# A nanobody against the strand and helix surface of eS24

The binder covered a surface of the archaeal small ribosomal subunit protein eS24 where the N-terminal strand lies beside a helix. This surface offered a hydrophobic patch, accessible backbone along the strand, and a rim of charged side chains.

Target sequence: MELQIESKRYNPLLKRTEIHARIVHKRAATPSREDVRNLIASEFGVSKDLVIVHHIRTGFGWTVSKVYAKIYDTLEDLKRVEPEHILRKHGLIQEEVKEGV

Starting nanobody: QVQLQESGGGLVQAGGSLRLSCAASGNISLDLKAGWYRQAPGKEREFVAGINLLDKTKYADSVKGRFTISRDNAKNTVYLQMNSLKPEDTAVYYCAVKERIRIGSADDYDYWGQGTQVTVSS

Co-folded model of the target and the binder:
Amino acid sequence: MELQIESKRYNPLLKRTEIHARIVHKRAATPSREDVRNLIASEFGVSKDLVIVHHIRTGFGWTVSKVYAKIYDTLEDLKRVEPEHILRKHGLIQEEVKEGV
Amino acid sequence: QVQLQESGGGLVQAGGSLRLSCAASGNISLDLKAGWYRQAPGKEREFVAGINLLDKTKYADSVKGRFTISRDNAKNTVYLQMNSLKPEDTAVYYCAVKERIRIGSADDYDYWGQGTQVTVSS
Repeated sequence: MELQIESKRYNPLLKRTEIHARIVHKRAATPSREDVRNLIASEFGVSKDLVIVHHIRTGFGWTVSKVYAKIYDTLEDLKRVEPEHILRKHGLIQEEVKEGV
Repeated sequence: QVQLQESGGGLVQAGGSLRLSCAASGNISLDLKAGWYRQAPGKEREFVAGINLLDKTKYADSVKGRFTISRDNAKNTVYLQMNSLKPEDTAVYYCAVKERIRIGSADDYDYWGQGTQVTVSS
């Protein structure tokens, strides 16, 4: 399985790098959102918490998927911009229902 | 058909400076990762500097503070500014470009240049 960057753009208003990529996975299953996040974080040396995989779209033929991903400058920038349901999908919302150690 | 072409090498006195250029031809993208390696006679090729998609840079300890990697996407070119050169910097310098992220292939670059000689005399 390999990931190829098709384009990148830095968005200075949102303080993030926006990436369009393709995943060549041949006969393997479509990679999960978390698998793609881990791959991007590891390759670029950033915290996984800064990486949002917005969507993965598999083309008919099952060999290639299109990815839209966002890498934020800081976690504060990410939390300011991304809607709550996206934060939950990425495990970035941790609600403490009660204080207790 | 040359995909990466280094230039800017040569002979320089210790304490001097050189700027290496690596021009990528064709449809080679510098967006993901580009880097510089060097090999002195009788030694293994070693990492010198790298720059990734987020413009994060890494340097070998032996060159940190003296060398600066940069990239100009409009010119499809990667640079290595080498200051305060020492005789131990004498080597053939290679540029490398990675376009693909592969599972299980750390440090696997897709393209390598032919190299440019840098010689630093005392």

All structures and binding effects described here were predicted by computation, not measured. Residues are numbered sequentially along each chain rather than by an antibody scheme.

Initially, binder Ile101 in CDR3 made a backbone hydrogen bond with target Leu3 and lay against target Leu39 and Glu43. Binder Leu32, Leu53 and Leu54 gathered around target Phe44. Salt bridges joined binder Lys98 to target Glu43, and binder Arg100 and Arg102 to target Glu2. Each step mutated the working design, meaning the best binder up to that point.

## The N-terminal strand and the hydrophobic patch

Step 1 changed arginine 100 to tryptophan and alanine 106 to valine, and the variant outperformed the starting design in predicted binding. Binder Trp100 gave up the salt bridge to target Glu2 but added target Leu3 and Val24 to its contacts, while binder Val106 only grazed the helix. A broad ring may suit this strand surface, although its effect was not isolated. Both mutations were carried forward.

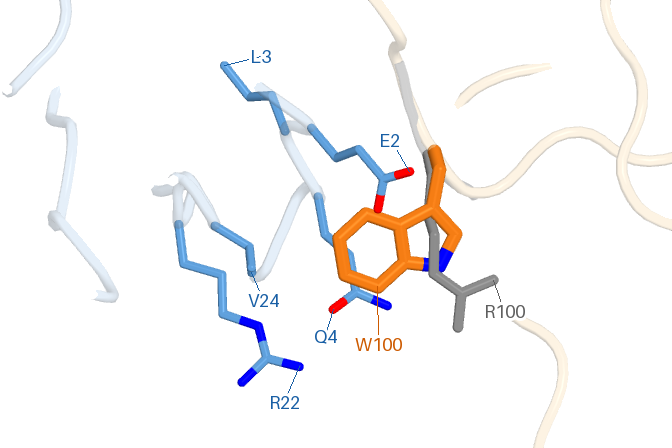
Arginine 100 to tryptophan, with the old side chain gray, the new one orange, and target Glu2, Leu3, Gln4, Arg22 and Val24 blue. Throughout, dashed lines are the polar contacts of just the one model drawn; only those that persist from model to model count as bonds in the text.

In step 2, leucine 32 to asparagine, asparagine 52 to isoleucine, leucine 54 to valine and isoleucine 103 to lysine left a far weaker predicted binder. It could not be placed reliably on the target. Three of the replaced residues had touched target Phe44, so disruption there was a plausible cause.

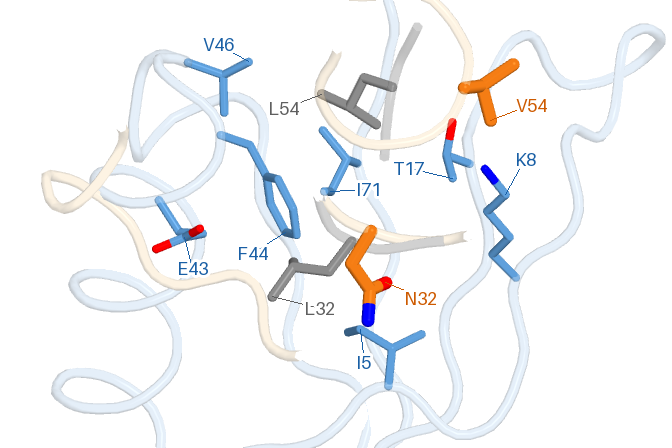
Leucine 32 to asparagine and leucine 54 to valine, overlaid on the earlier pose near target Ile5, Phe44 and Ile71.

Step 3 combined leucine 54 to phenylalanine, isoleucine 101 to valine and arginine 102 to serine, and computed affinity came out far behind the working design. No dependable binding mode emerged. The mutations removed a charge that had paired with target Glu2 and resized two hydrophobic contacts, any of which could have mattered.

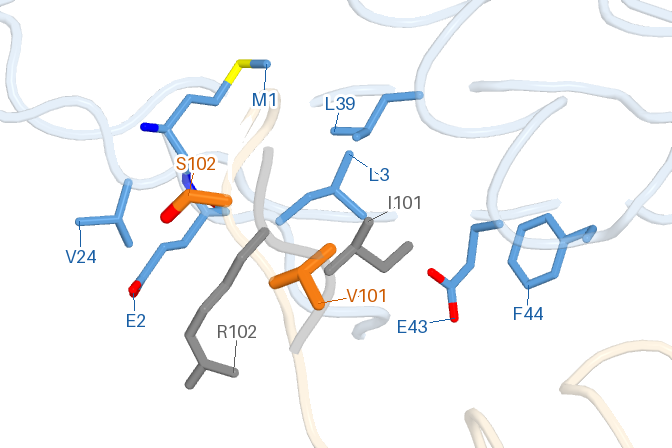
Isoleucine 101 to valine and arginine 102 to serine, overlaid on the earlier pose near target Glu2, Leu3 and Leu39.

## The helix, its adjoining loop and the strand edge

In step 4, grafting lysine 56 to arginine, threonine 57 to leucine and glutamate 99 to asparagine onto the working design improved its modelled grip. The contacts did not explain the gain: the new residues touched the target lightly at most, and hydrogen bonds to the backbone of target Phe44 and Gly45 disappeared. All three mutations were kept.

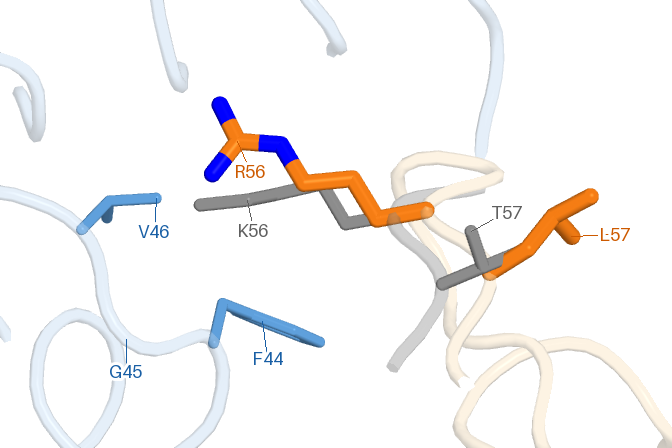
Lysine 56 to arginine and threonine 57 to leucine, with target Phe44, Gly45 and Val46.

Step 5 introduced aspartate 31 to tryptophan, isoleucine 101 to phenylalanine and isoleucine 103 to arginine, and predicted binding fell far short of the working design. Binder Phe101 reached target Ile5 and Phe44, and binder Arg103 paired with target Asp35. However, binder positions 31, 32 and 53 lost contact with target Lys8, Phe44 and Ile19, respectively. The added bulk may have unsettled the other loops.

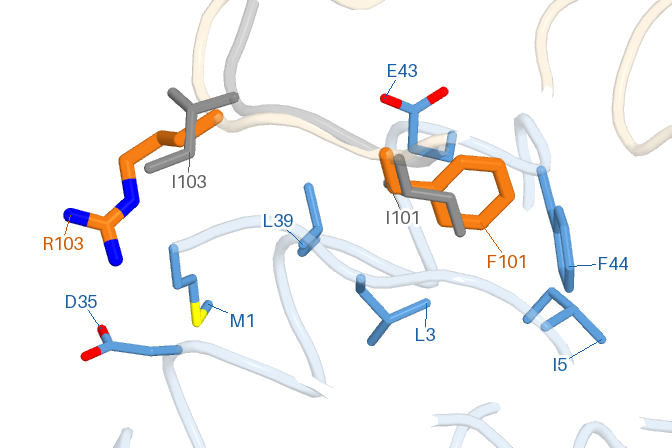
Isoleucine 101 to phenylalanine and isoleucine 103 to arginine, with target Leu3, Asp35, Leu39 and Phe44.

In step 6, tryptophan 100 to tyrosine, valine 106 to alanine and aspartate 108 to serine left a binder predicted to be about equally good. Binder Tyr100 still covered target Glu2 and Gln4, though not Leu3 or Val24, suggesting that a smaller aromatic ring could serve. The working design stayed unchanged.

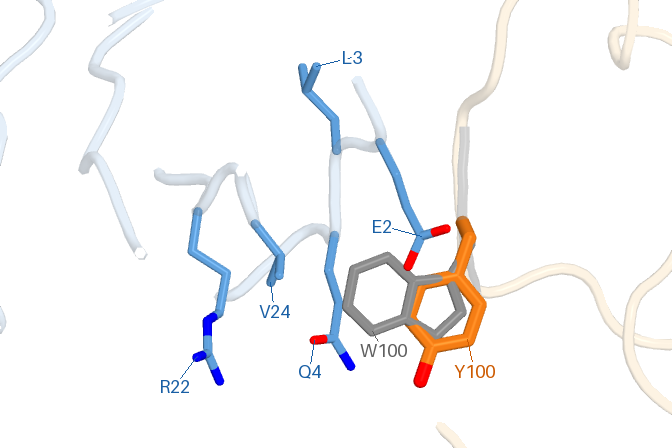
Tryptophan 100 to tyrosine, with target Glu2, Leu3, Gln4 and Val24.

Step 7 changed arginine 56 to lysine, tryptophan 100 to valine, isoleucine 101 to leucine and valine 106 to alanine, and expected affinity came out far behind. Binder Leu101 preserved the backbone hydrogen bond, but binder Val100 reached only target Glu2. Lost coverage of the strand may have outweighed a new salt bridge between binder Lys33 and target Glu43.

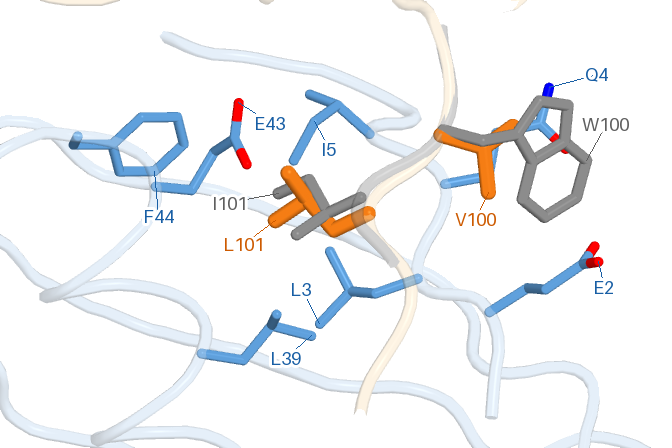
Isoleucine 101 to leucine and tryptophan 100 to valine, with target Glu2, Leu3, Gln4 and Leu39.

In step 8, arginine 56 to leucine and isoleucine 101 to valine loosened the modelled grip. Binder Val101 kept the same partners, and position 56 remained peripheral, so the contacts gave no clear reason. Valine, one carbon smaller, may have filled the space between strand and helix less well.

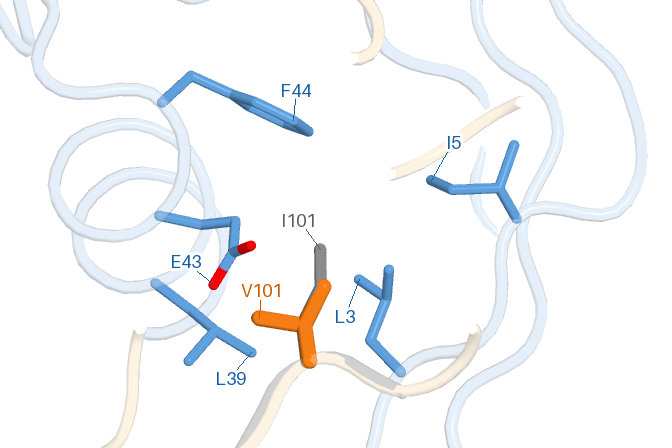
Isoleucine 101 to valine, with target Leu3, Leu39 and Glu43.

## Around target Phe44 and Ile5

Step 9 changed leucine 32 to tyrosine, leucine 54 to methionine and valine 106 to serine, and the variant greatly underperformed the working design in predicted binding. Its position on the target was uncertain. Both leucines had rested against target Phe44, where larger or more flexible replacements may have fitted poorly.

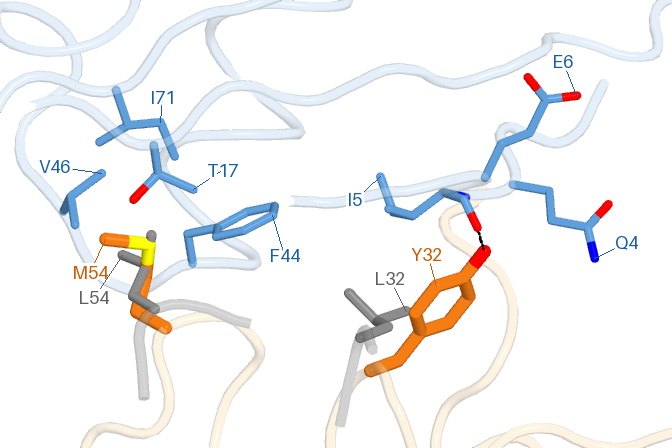
Leucine 54 to methionine and leucine 32 to tyrosine, with target Ile5, Thr17, Phe44 and Ile71.

In step 10, asparagine 52 to tyrosine, leucine 54 to alanine, isoleucine 101 to glutamine and arginine 102 to tyrosine produced a much weaker computed binder. No trustworthy complex was obtained. A polar amide beside target Leu3 and Leu39 would probably be costly, as would losing the salt bridge to target Glu2.

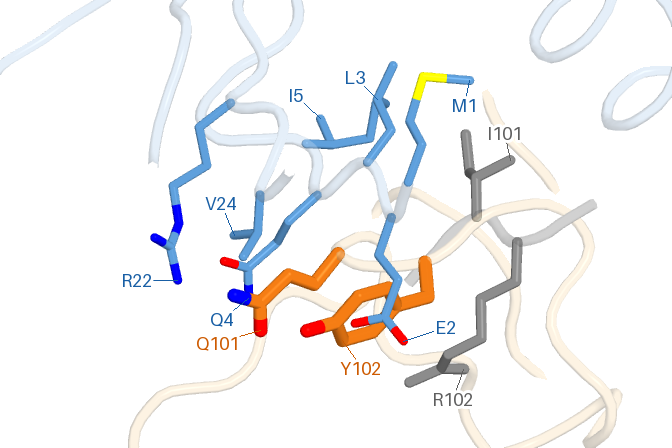
Isoleucine 101 to glutamine and arginine 102 to tyrosine, overlaid on the earlier pose near target Glu2, Leu3 and Ile5.

Step 11 combined lysine 33 to alanine, leucine 54 to glutamine, lysine 98 to leucine and valine 106 to arginine, and predicted affinity trailed far behind. The binding geometry was unresolved. Possible causes included removing the salt bridge to target Glu43 and presenting a polar group to target Phe44 and Ile71.

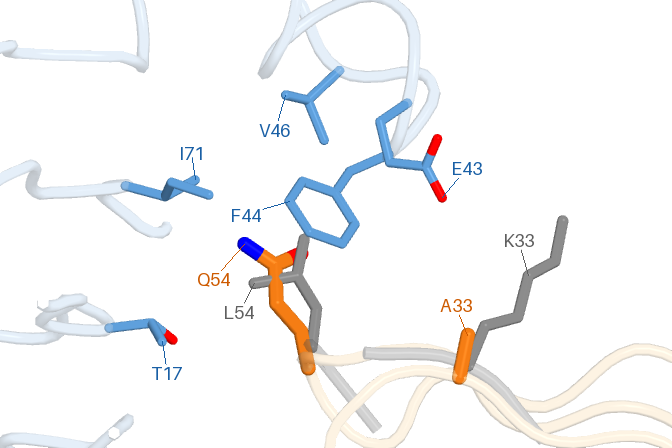
Leucine 54 to glutamine and lysine 33 to alanine, overlaid on the earlier pose near target Glu43, Phe44 and Ile71.

In step 12, leucine 32 to asparagine and tryptophan 100 to tyrosine sharply loosened the expected grip. The variant had no reliable placement. Because the same tyrosine had been tolerated in step 6, the likelier cause was losing the hydrophobic contact of binder Leu32 with target Ile5 and Phe44.

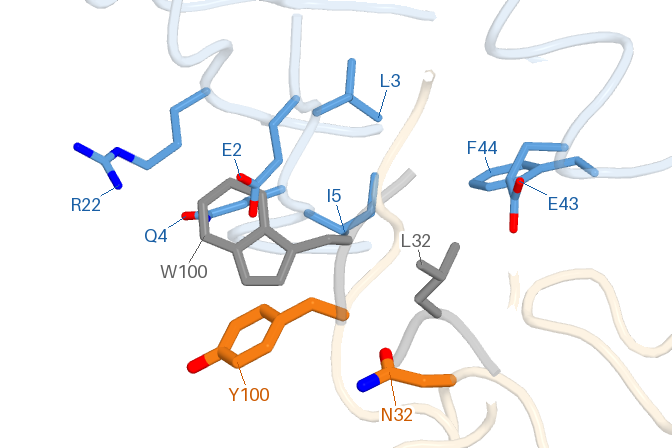
Tryptophan 100 to tyrosine and leucine 32 to asparagine, with target Glu2, Gln4, Ile5 and Phe44.

Step 13 changed aspartate 31 to glutamine, leucine 53 to proline, isoleucine 103 to alanine and aspartate 107 to glycine, and predicted binding surpassed the working design. Binder Gln31 added contact with target Ile5, while binder Asn27 and Ser29 gained hydrogen bonds to target Gln4 and Ile5, respectively. Binder Pro53 kept the backbone hydrogen bond to target Lys8, although CDR2 lost contact with target Thr17, Ile19 and Ile71. Closer engagement of CDR1 with the strand may have more than compensated. All four mutations were carried forward.

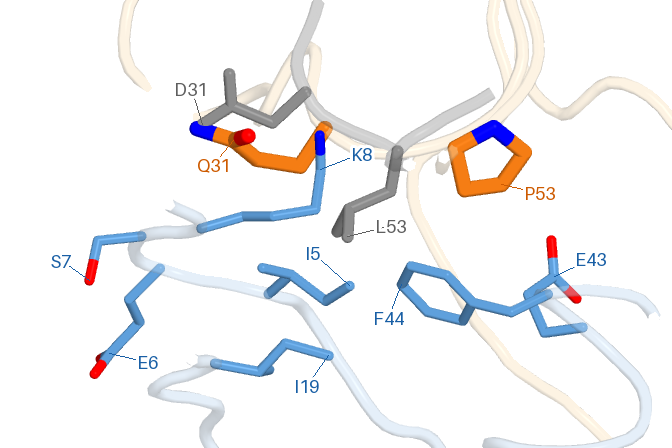
Leucine 53 to proline and aspartate 31 to glutamine, with target Ile5, Lys8, Ile19 and Phe44.

## The acidic rim and neighbouring strand

In step 14, leucine 32 to tyrosine and lysine 98 to glutamine left a far weaker predicted binder. Binder Tyr32 hydrogen-bonded to the backbone of target Glu43, but the salt bridge to that glutamate vanished, as did hydrogen bonds from binder Asn27 and Asn99 to target Gln4. The new bond apparently could not offset these losses.

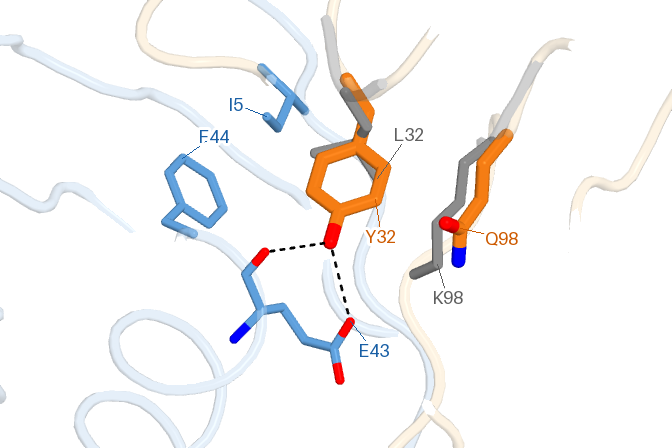
Leucine 32 to tyrosine and lysine 98 to glutamine, with target Ile5, Glu43 and Phe44.

Step 15 introduced leucine 54 to methionine, tryptophan 100 to leucine and serine 105 to arginine, and computed affinity came out behind. Binder Met54 reached target Ile71, but binder Leu100 retained only target Gln4, again suggesting that an aliphatic side chain covered the strand less well than a ring.

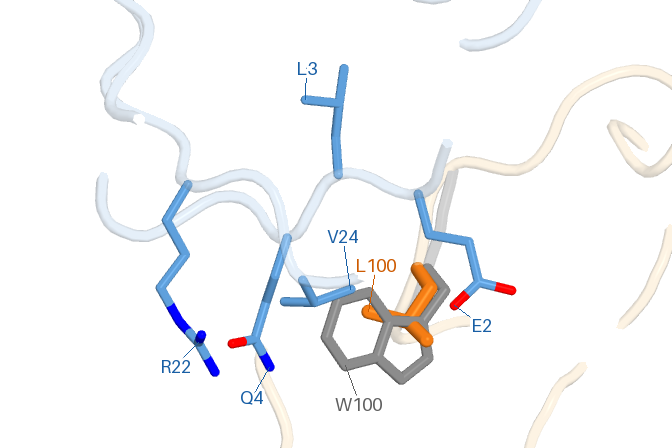
Tryptophan 100 to leucine, with target Glu2, Leu3, Gln4 and Val24.

In step 16, asparagine 27 to serine, leucine 32 to arginine and arginine 102 to asparagine greatly weakened the modelled grip. No convincing bound arrangement was found. Placing a charge beside target Ile5 and removing the partner of target Glu2 may both have contributed.

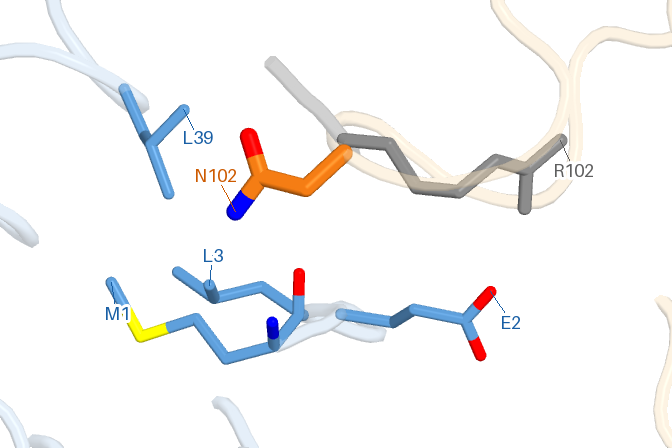
Arginine 102 to asparagine, with target Met1, Glu2, Leu3 and Leu39.

Step 17 changed leucine 32 to lysine, proline 53 to leucine, aspartate 55 to proline and isoleucine 101 to phenylalanine, and predicted binding fell far below the working design. The new contacts could not be established. The mutations removed the aspartate paired with target Lys8 and probably brought unsuitable charge and bulk to the hydrophobic patch.

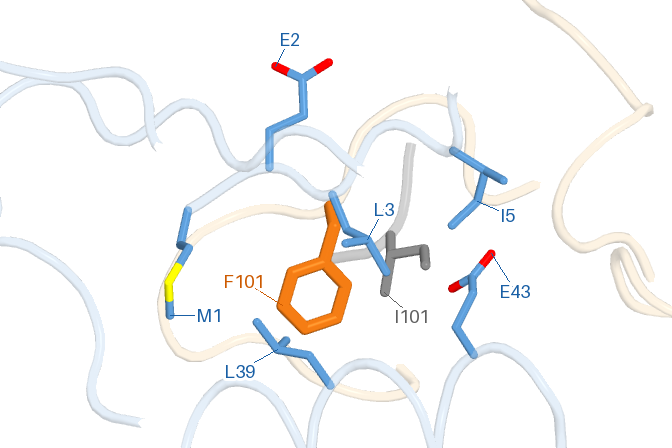
Isoleucine 101 to phenylalanine, with target Leu3, Ile5, Leu39 and Glu43.

## The whole interface

The best design came from step 13 and carried the mutations of steps 1, 4 and 13. It was predicted to bind far better than the starting nanobody, and its interface was modelled with confidence.

Final nanobody: QVQLQESGGGLVQAGGSLRLSCAASGNISLQLKAGWYRQAPGKEREFVAGINPLDRLKYADSVKGRFTISRDNAKNTVYLQMNSLKPEDTAVYYCAVKNWIRAGSVGDYDYWGQGTQVTVSS

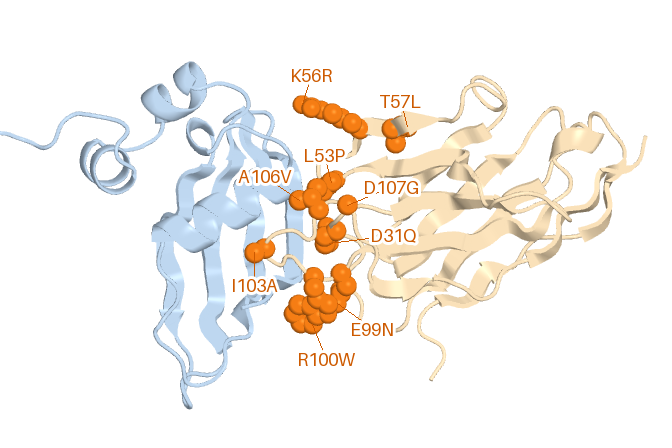
The final complex, with the target pale blue, the binder pale orange, and side chains that differ from the start as orange spheres.

The predictions favored a binder that followed the target's N-terminal strand and covered the adjacent hydrophobic patch with medium-sized aliphatic side chains. These were binder Leu32 against target Ile5, and binder Ile101 between target Leu3 and Leu39, with its backbone bonded to the strand. Binder position 100 did best with an aromatic ring, either tryptophan or apparently tyrosine.

Around this core, the favored design held the strand through hydrogen bonds from binder Asn27, Ser29, Pro53 and Asn99, and covered target Phe44 with binder Pro53 and Leu54. Binder Lys98, Arg102 and Asp55 complemented the charges of target Glu43, Glu2 and Lys8, respectively.

The predictions disfavored polar, charged or aromatic residues at binder position 32, aliphatic residues at 100, every tested replacement at 54 and 101, and loss of positive charge at 98 or 102. Since mutations always came in groups, each of these preferences remained an inference.